Engineer: The target is the bacterial copper-sensing transcriptional repressor CsoR: MTVHASHPDIIKRLKRAAGHLKSTIQMLEDEKACLDIAQQLHAVEKAITNAKRTLIHDHLDHCLEDALHADHTESDKTLSEFKEITKYL
The starting minibinder is: MNRRERSLARLTNMIHRLLDQAHEQYFGRLSGRNQRGLRYLQREIRRIKRMPPRKQPEPLKRLIRETVDFLFGLPEDIKQRILDIWMGFQ

Here is the predicted structure of the unmutated complex.
Amino acid sequence: MTVHASHPDIIKRLKRAAGHLKSTIQMLEDEKACLDIAQQLHAVEKAITNAKRTLIHDHLDHCLEDALHADHTESDKTLSEFKEITKYL
Amino acid sequence: MNRRERSLARLTNMIHRLLDQAHEQYFGRLSGRNQRGLRYLQREIRRIKRMPPRKQPEPLKRLIRETVDFLFGLPEDIKQRILDIWMGFQ
């Protein structure tokens, strides 16, 4: 059974970033200072990028394990998925 | 060579080709830190490929993470061009 131990942490980070983005939208509606809003947007962007990096690391580790333990066409599918995920780096 | 070893060789060759083409095409546009990082990754993939296949998986996992982190650390335009090389591989 494959367990994605990083997924609960990724979900937590994304939920936090979603709340942060919602607050940032409210700051725009409240006409807060542009620099303060830009700082919050920058922080949200970084949080999403870090979550994406963790997801990609987890997926690539999984693809490698599958490729190393498979004996046939499943290995080729795994290597193809490895190539596909790099589109999102 | 068995199927696992062939799959491992395909993956290591793909990574090696990516790193060598990134060097060939973009090395001069990288910062000194990123130049050292790319040379490190190239040395590591060559070292891993010289190991017996059964010993390659653990250091290869580490190298893959380090390669991804290297790509994330590049200027966006250079990162995208290097990823385009990867996506063009057959």
């Amino acid at each position: 059974m494959t367990v994605h131990a990083s997924h609960p942490d990724i979900i937590k980070r994304l939920k936090r970033a979603a709340g942060h983005l919602k607050s940032t939208i409210q700051m725009l509606e409240d006409e807060k200072a542009c620099l303060d809003i830009a700082q919050q947007l920058h922080a949200v962007e970084k949080a999403i990028t870090n979550a994406k990096r963790t997801l990609i690391h987890d997926h690539l580790d999984h693809c490698l394990e599958d490729a190393l333990h498979a004996d046939h066409t499943e290995s080729d599918k795994t290597l193809s998925e490895f190539k596909e995920i790099t589109k999102y780096l | 060579m068995n199927r696992r070893e062939r799959s491992l060789a395909r993956l290591t060759n793909m990574i090696h080709r990516l790193l060598d083409q990134a060097h060939e095409q973009y090395f001069g546009r990288l910062s000194g830190r990123n130049q050292r990082g790319l040379r490190y990754l190239q040395r590591e993939i060559r070292r891993i490929k010289r190991m017996p296949p059964r010993k390659q998986p653990e250091p290869l996992k580490r190298l893959i993470r380090e390669t991804v982190d290297f790509l994330f650390g590049l200027p966006e335009d250079i990162k995208q061009r290097i990823l385009d090389i990867w996506m063009g591989f057959q």

Analyst: All structures and outcomes here are computed predictions, untested by experiment.

Engineer: True or false: combining binder substitutions R3I, S7V, K61D and R65Y weakens predicted binding.

Analyst: True, so the starting design remains the parent. On helix 1, R3 touches target D71 and H72, and S7 grazes the target. On helix 3, K61 and R65 form salt bridges with target E65 and D61. The mutant cannot be placed reliably. Removing positive charges from that acidic surface may contribute, but no substitution is isolated.

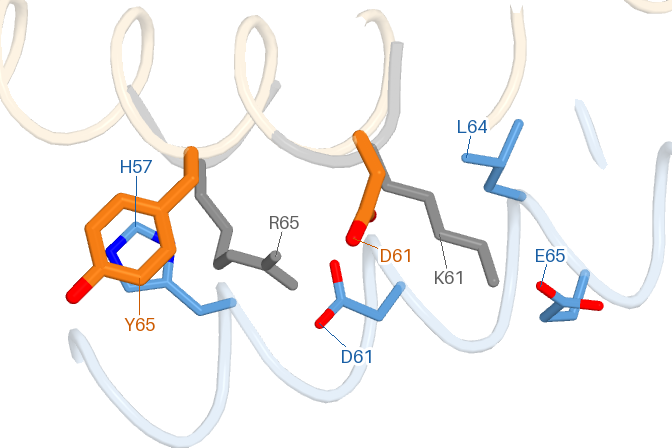
K61D and R65Y near target D61 and E65, with old side chains gray, new ones orange and target residues blue. Dashes in these pictures mark polar contacts in a single prediction; the text counts only contacts that most of the models share.

Engineer: What consequence does R3H with R10E have?

Analyst: Predicted binding strengthens, making this the parent. H3 keeps the arginine's contacts, adds target A70 and hydrogen-bonds to target H72's backbone. E10 still touches target L79 but gives up the salt bridge to D76. The histidine's gains may outweigh that loss.

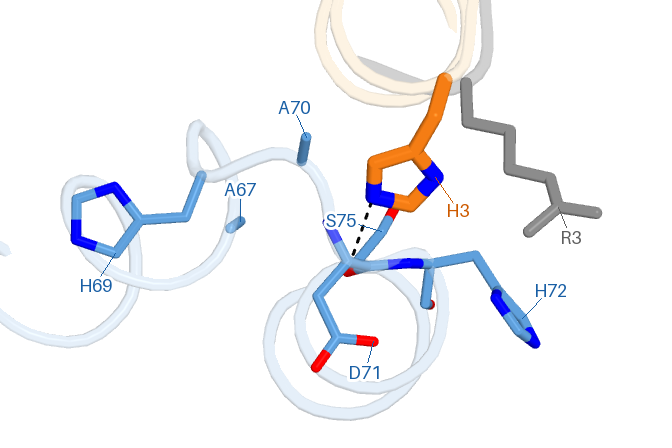
R3H near target A70, D71 and H72.

Engineer: Does E10R with L11V improve binding?

Analyst: No, predicted binding is far worse, with no dependable placement. In the parent, both residues touch target L79, and L11 also meets target F82. The shorter valine may cover this hydrophobic patch poorly in this background.

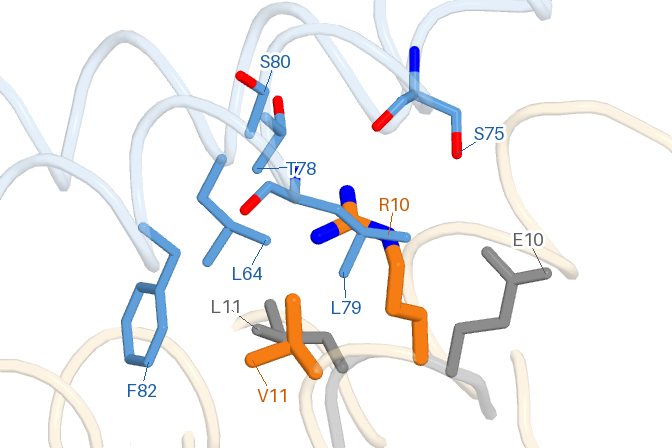
E10R and L11V laid onto the parent's pose, near target L79 and F82.

Engineer: Should I prioritize E10D with W86V?

Analyst: No particular reason; predicted binding is similar, so the parent stays. D10 loses target L79 and sits near the like-charged D76. On helix 4, V86 keeps target K83 and T86 but loses F82. A new hydrogen bond from binder S7 to target S75's backbone may compensate.

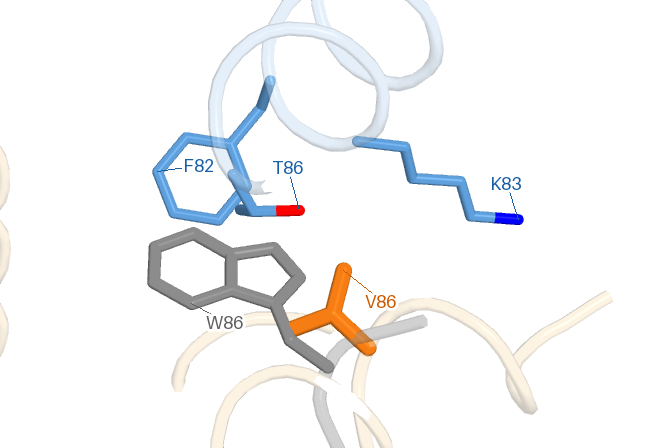
W86V near target F82, K83 and T86.

Engineer: Does L60V with R65L help or hurt?

Analyst: Neither, in the predictions. Binder position 60 loses a marginal contact with target L64. L65 trades the salt bridge to target D61 for broader packing along H57, L60, D61 and L64, perhaps an even exchange.

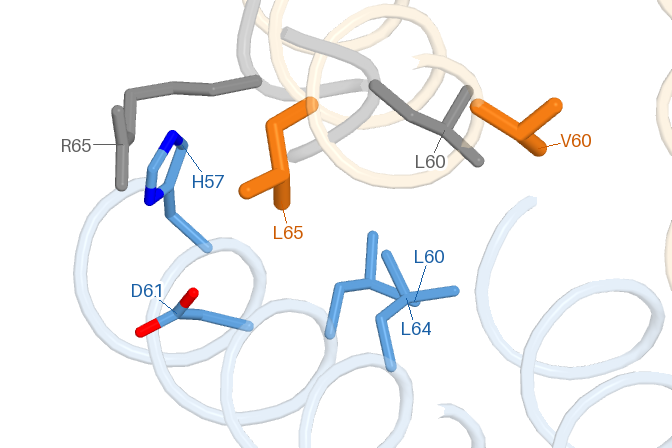
R65L and L60V near target H57, L60, D61 and L64.

Engineer: Is the M14R mutant a stronger binder?

Analyst: No, it is predicted to be far weaker, and its placement is uncertain. M14, on helix 1, rests against target L79, F82 and K83. Arginine probably suits neither the hydrophobic pair nor the positive lysine.

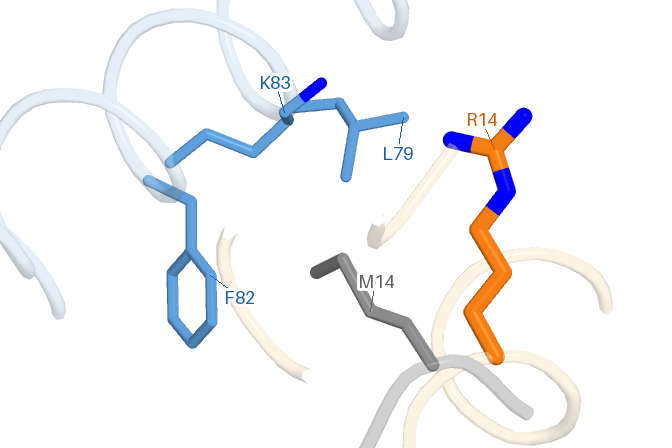
M14R near target L79, F82 and K83.

Engineer: True or false: E10D alone weakens binding.

Analyst: False; predicted binding barely shifts, and E10 stays. Glutamate lies against target L79, while the shorter aspartate only brushes S75 and L79, suggesting that this packing matters little.

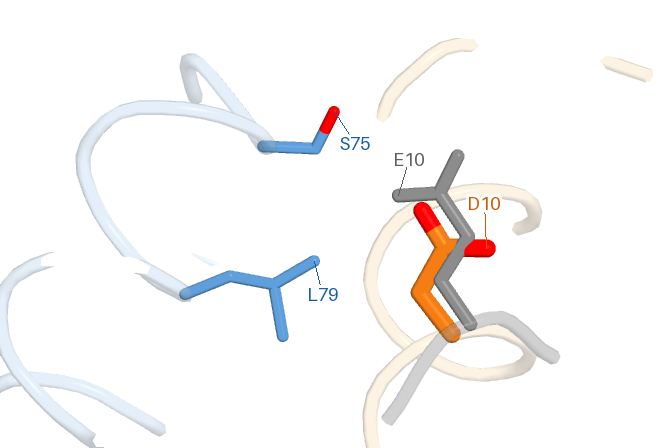
E10D near target S75 and L79.

Engineer: What does S7A do to binding?

Analyst: It strengthens predicted binding and joins the parent. Serine only skims target A67 and S75, whereas alanine settles against A67. A nonpolar side chain probably suits that methyl group better, even though some packing elsewhere is lost.

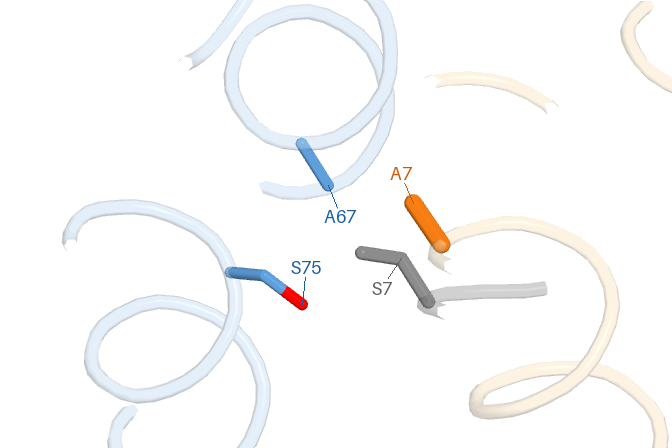
S7A near target A67 and S75.

Engineer: Does E10R alone improve binding?

Analyst: No, it is predicted to be roughly neutral, so the parent stands. E10 hydrogen-bonds to target S75 but sits near the negative D76. Arginine instead forms a salt bridge with D76. Packing lost elsewhere, including binder A7 against target A67, may cancel the benefit.

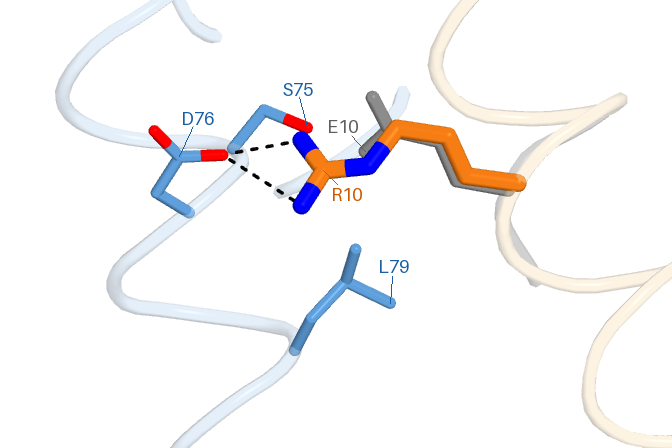
E10R near target S75, D76 and L79.

Engineer: Should I prioritize D69Y with Q90K?

Analyst: No, predicted binding falls sharply, and no reliable complex emerges. D69, on helix 3, forms a salt bridge with target R53 and a hydrogen bond with H57, while the binder's terminal Q90 hardly reaches target K83. Losing the aspartate seems the likelier cause, though the pair cannot establish that.

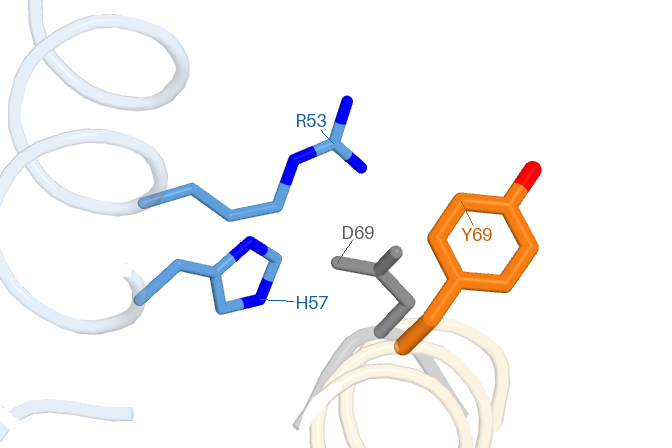
D69Y near target R53 and H57.

Engineer: Does combining H3R, R4V, D69Q and K79L help or hurt?

Analyst: It hurts predicted binding greatly, leaving the pose unresolved. In the parent, H3 and K79 hydrogen-bond to the target backbone at H72 and L89 respectively, R4 touches target L68, and D69 pairs with target R53. Disturbing any of these could contribute.

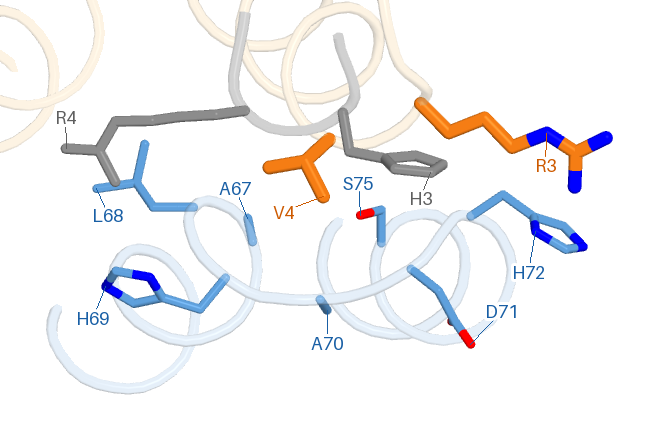
H3R and R4V near target L68, D71 and H72.

Engineer: Is the mutant with A7I and F72M a stronger binder?

Analyst: Yes, it is predicted to be stronger and becomes the parent. I7 extends beyond target A67 to L68 and S75. On helix 3, M72 keeps target R53 and L89 but loses T49, K52 and I56. Isoleucine's greater nonpolar reach is a plausible reason, but neither substitution appears alone.

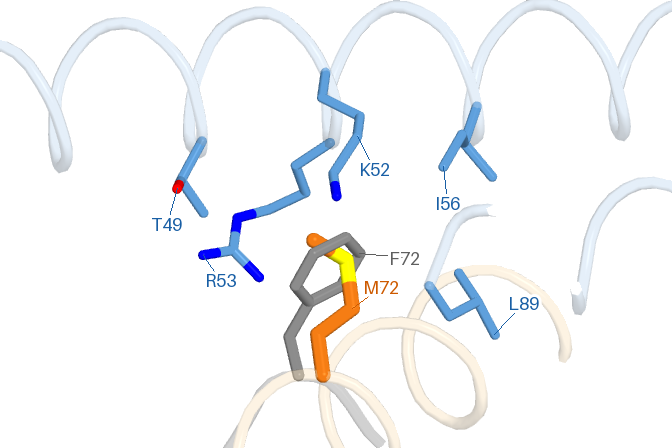
F72M near target T49, K52, R53, I56 and L89.

Engineer: True or false: P57L weakens binding.

Analyst: False; modelled binding hardly moves, and the parent is unchanged. On helix 3, proline touches target L68, and leucine also reaches L64. The extra contact brings no evident benefit.

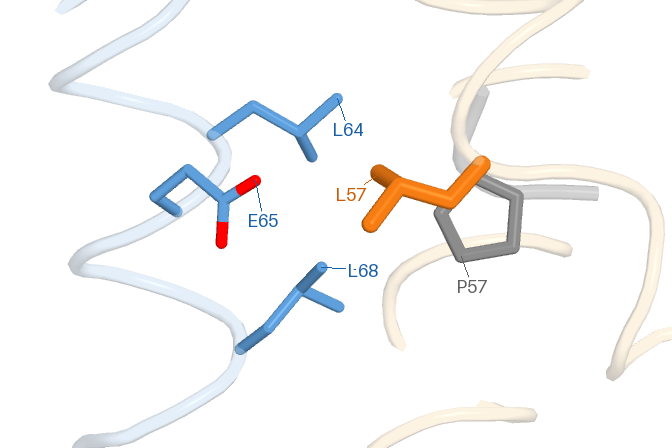
P57L near target L64 and L68.

Engineer: What follows from combining E10R, L11V, P57L and M87Q?

Analyst: Predicted binding strengthens, and all four carry forward. Where E10 grazes target L79, R10 bonds to target S75 and D76. V11 loosens contact with target F82, and L57 adds target L64. On helix 4, Q87 keeps methionine's contact with target K83, adding hydrogen bonds there and packing on K87.

E10R and P57L are each neutral alone, which hints at Q87 or a combined effect. The contacts don't explain why E10R with L11V is tolerated here but so costly earlier.

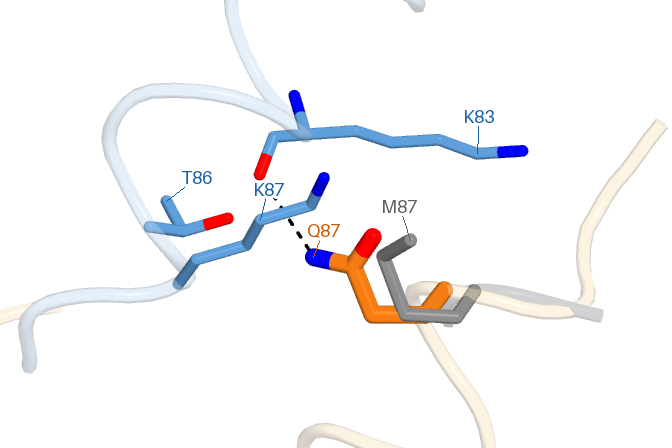
M87Q near target K83, T86 and K87.

Engineer: Does V11E with D69E improve binding?

Analyst: No, predicted binding is much worse. E69 preserves aspartate's bonds to target R53 and H57. Valine lightly touches target L64, T78 and F82, whereas E11 presses a charge against target L64 and L79. Burying that charge is the likelier problem, although E69 may contribute.

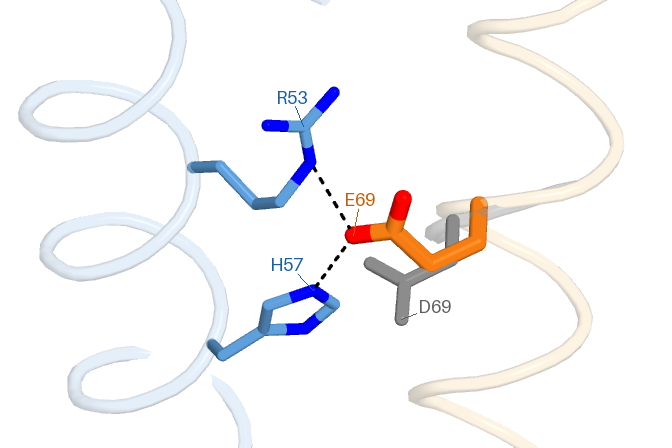
D69E near target R53 and H57.

Engineer: Should I prioritize D69G?

Analyst: No, predicted binding falls, so D69 stays. Glycine has no side chain to form the salt bridge to target R53 or the hydrogen bond to H57, and binder V68 also loses target I56. This single substitution suggests that the aspartate's polar contacts matter, though glycine may also loosen the helix.

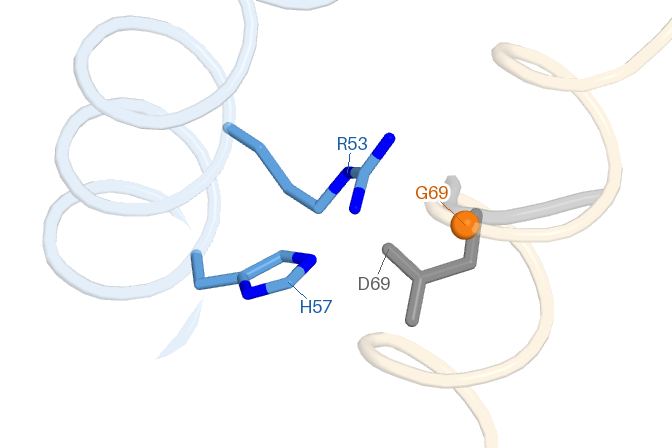
D69G near target R53 and H57.

Engineer: Which design ranks best overall?

Analyst: The one carrying R3H, S7I, L11V, P57L, F72M and M87Q, with the original R10 restored: MNHRERILARVTNMIHRLLDQAHEQYFGRLSGRNQRGLRYLQREIRRIKRMPPRKQLEPLKRLIRETVDFLMGLPEDIKQRILDIWQGFQ
Its predicted binding is far better than the start's, and its interface is modelled with confidence.

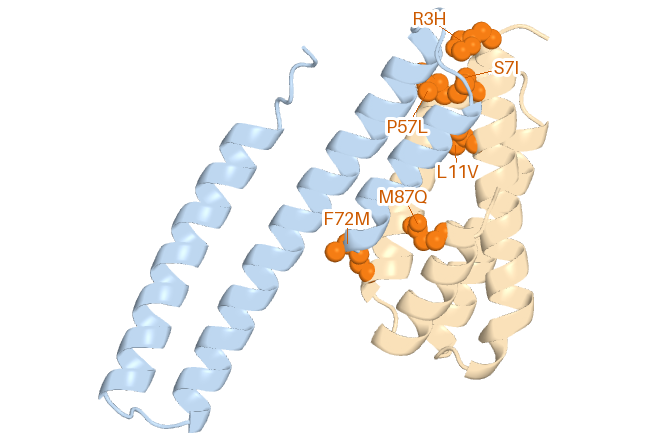
The final complex, with the target pale blue, the binder pale orange and side chains that differ from the start as orange spheres.

Engineer: What does this target want from a binder?

Analyst: The predictions favor nonpolar packing bordered by matched charges. Binder I7, L8, L57 and L60 cover the target's L64 and L68 patch. Binder M14, I64 and W86 cover its L79 and F82 patch, and binder L71, M72 and L83 surround its L89. Single substitutions support alanine over serine at 7, methionine over arginine at 14, and aspartate over glycine at 69, facing target R53 and H57.

The favored design also has hydrogen-bonding H3 and Q87, though these, like I7 and M72, are supported only in combinations. Its positive R10, K61 and R65 meet target D76, E65 and D61, although position 10 tolerates either charge and 65 accepts leucine alongside L60V.

The predictions argue against removing the acid at binder position 69, or putting charge into the hydrophobic contacts at 14 and probably 11.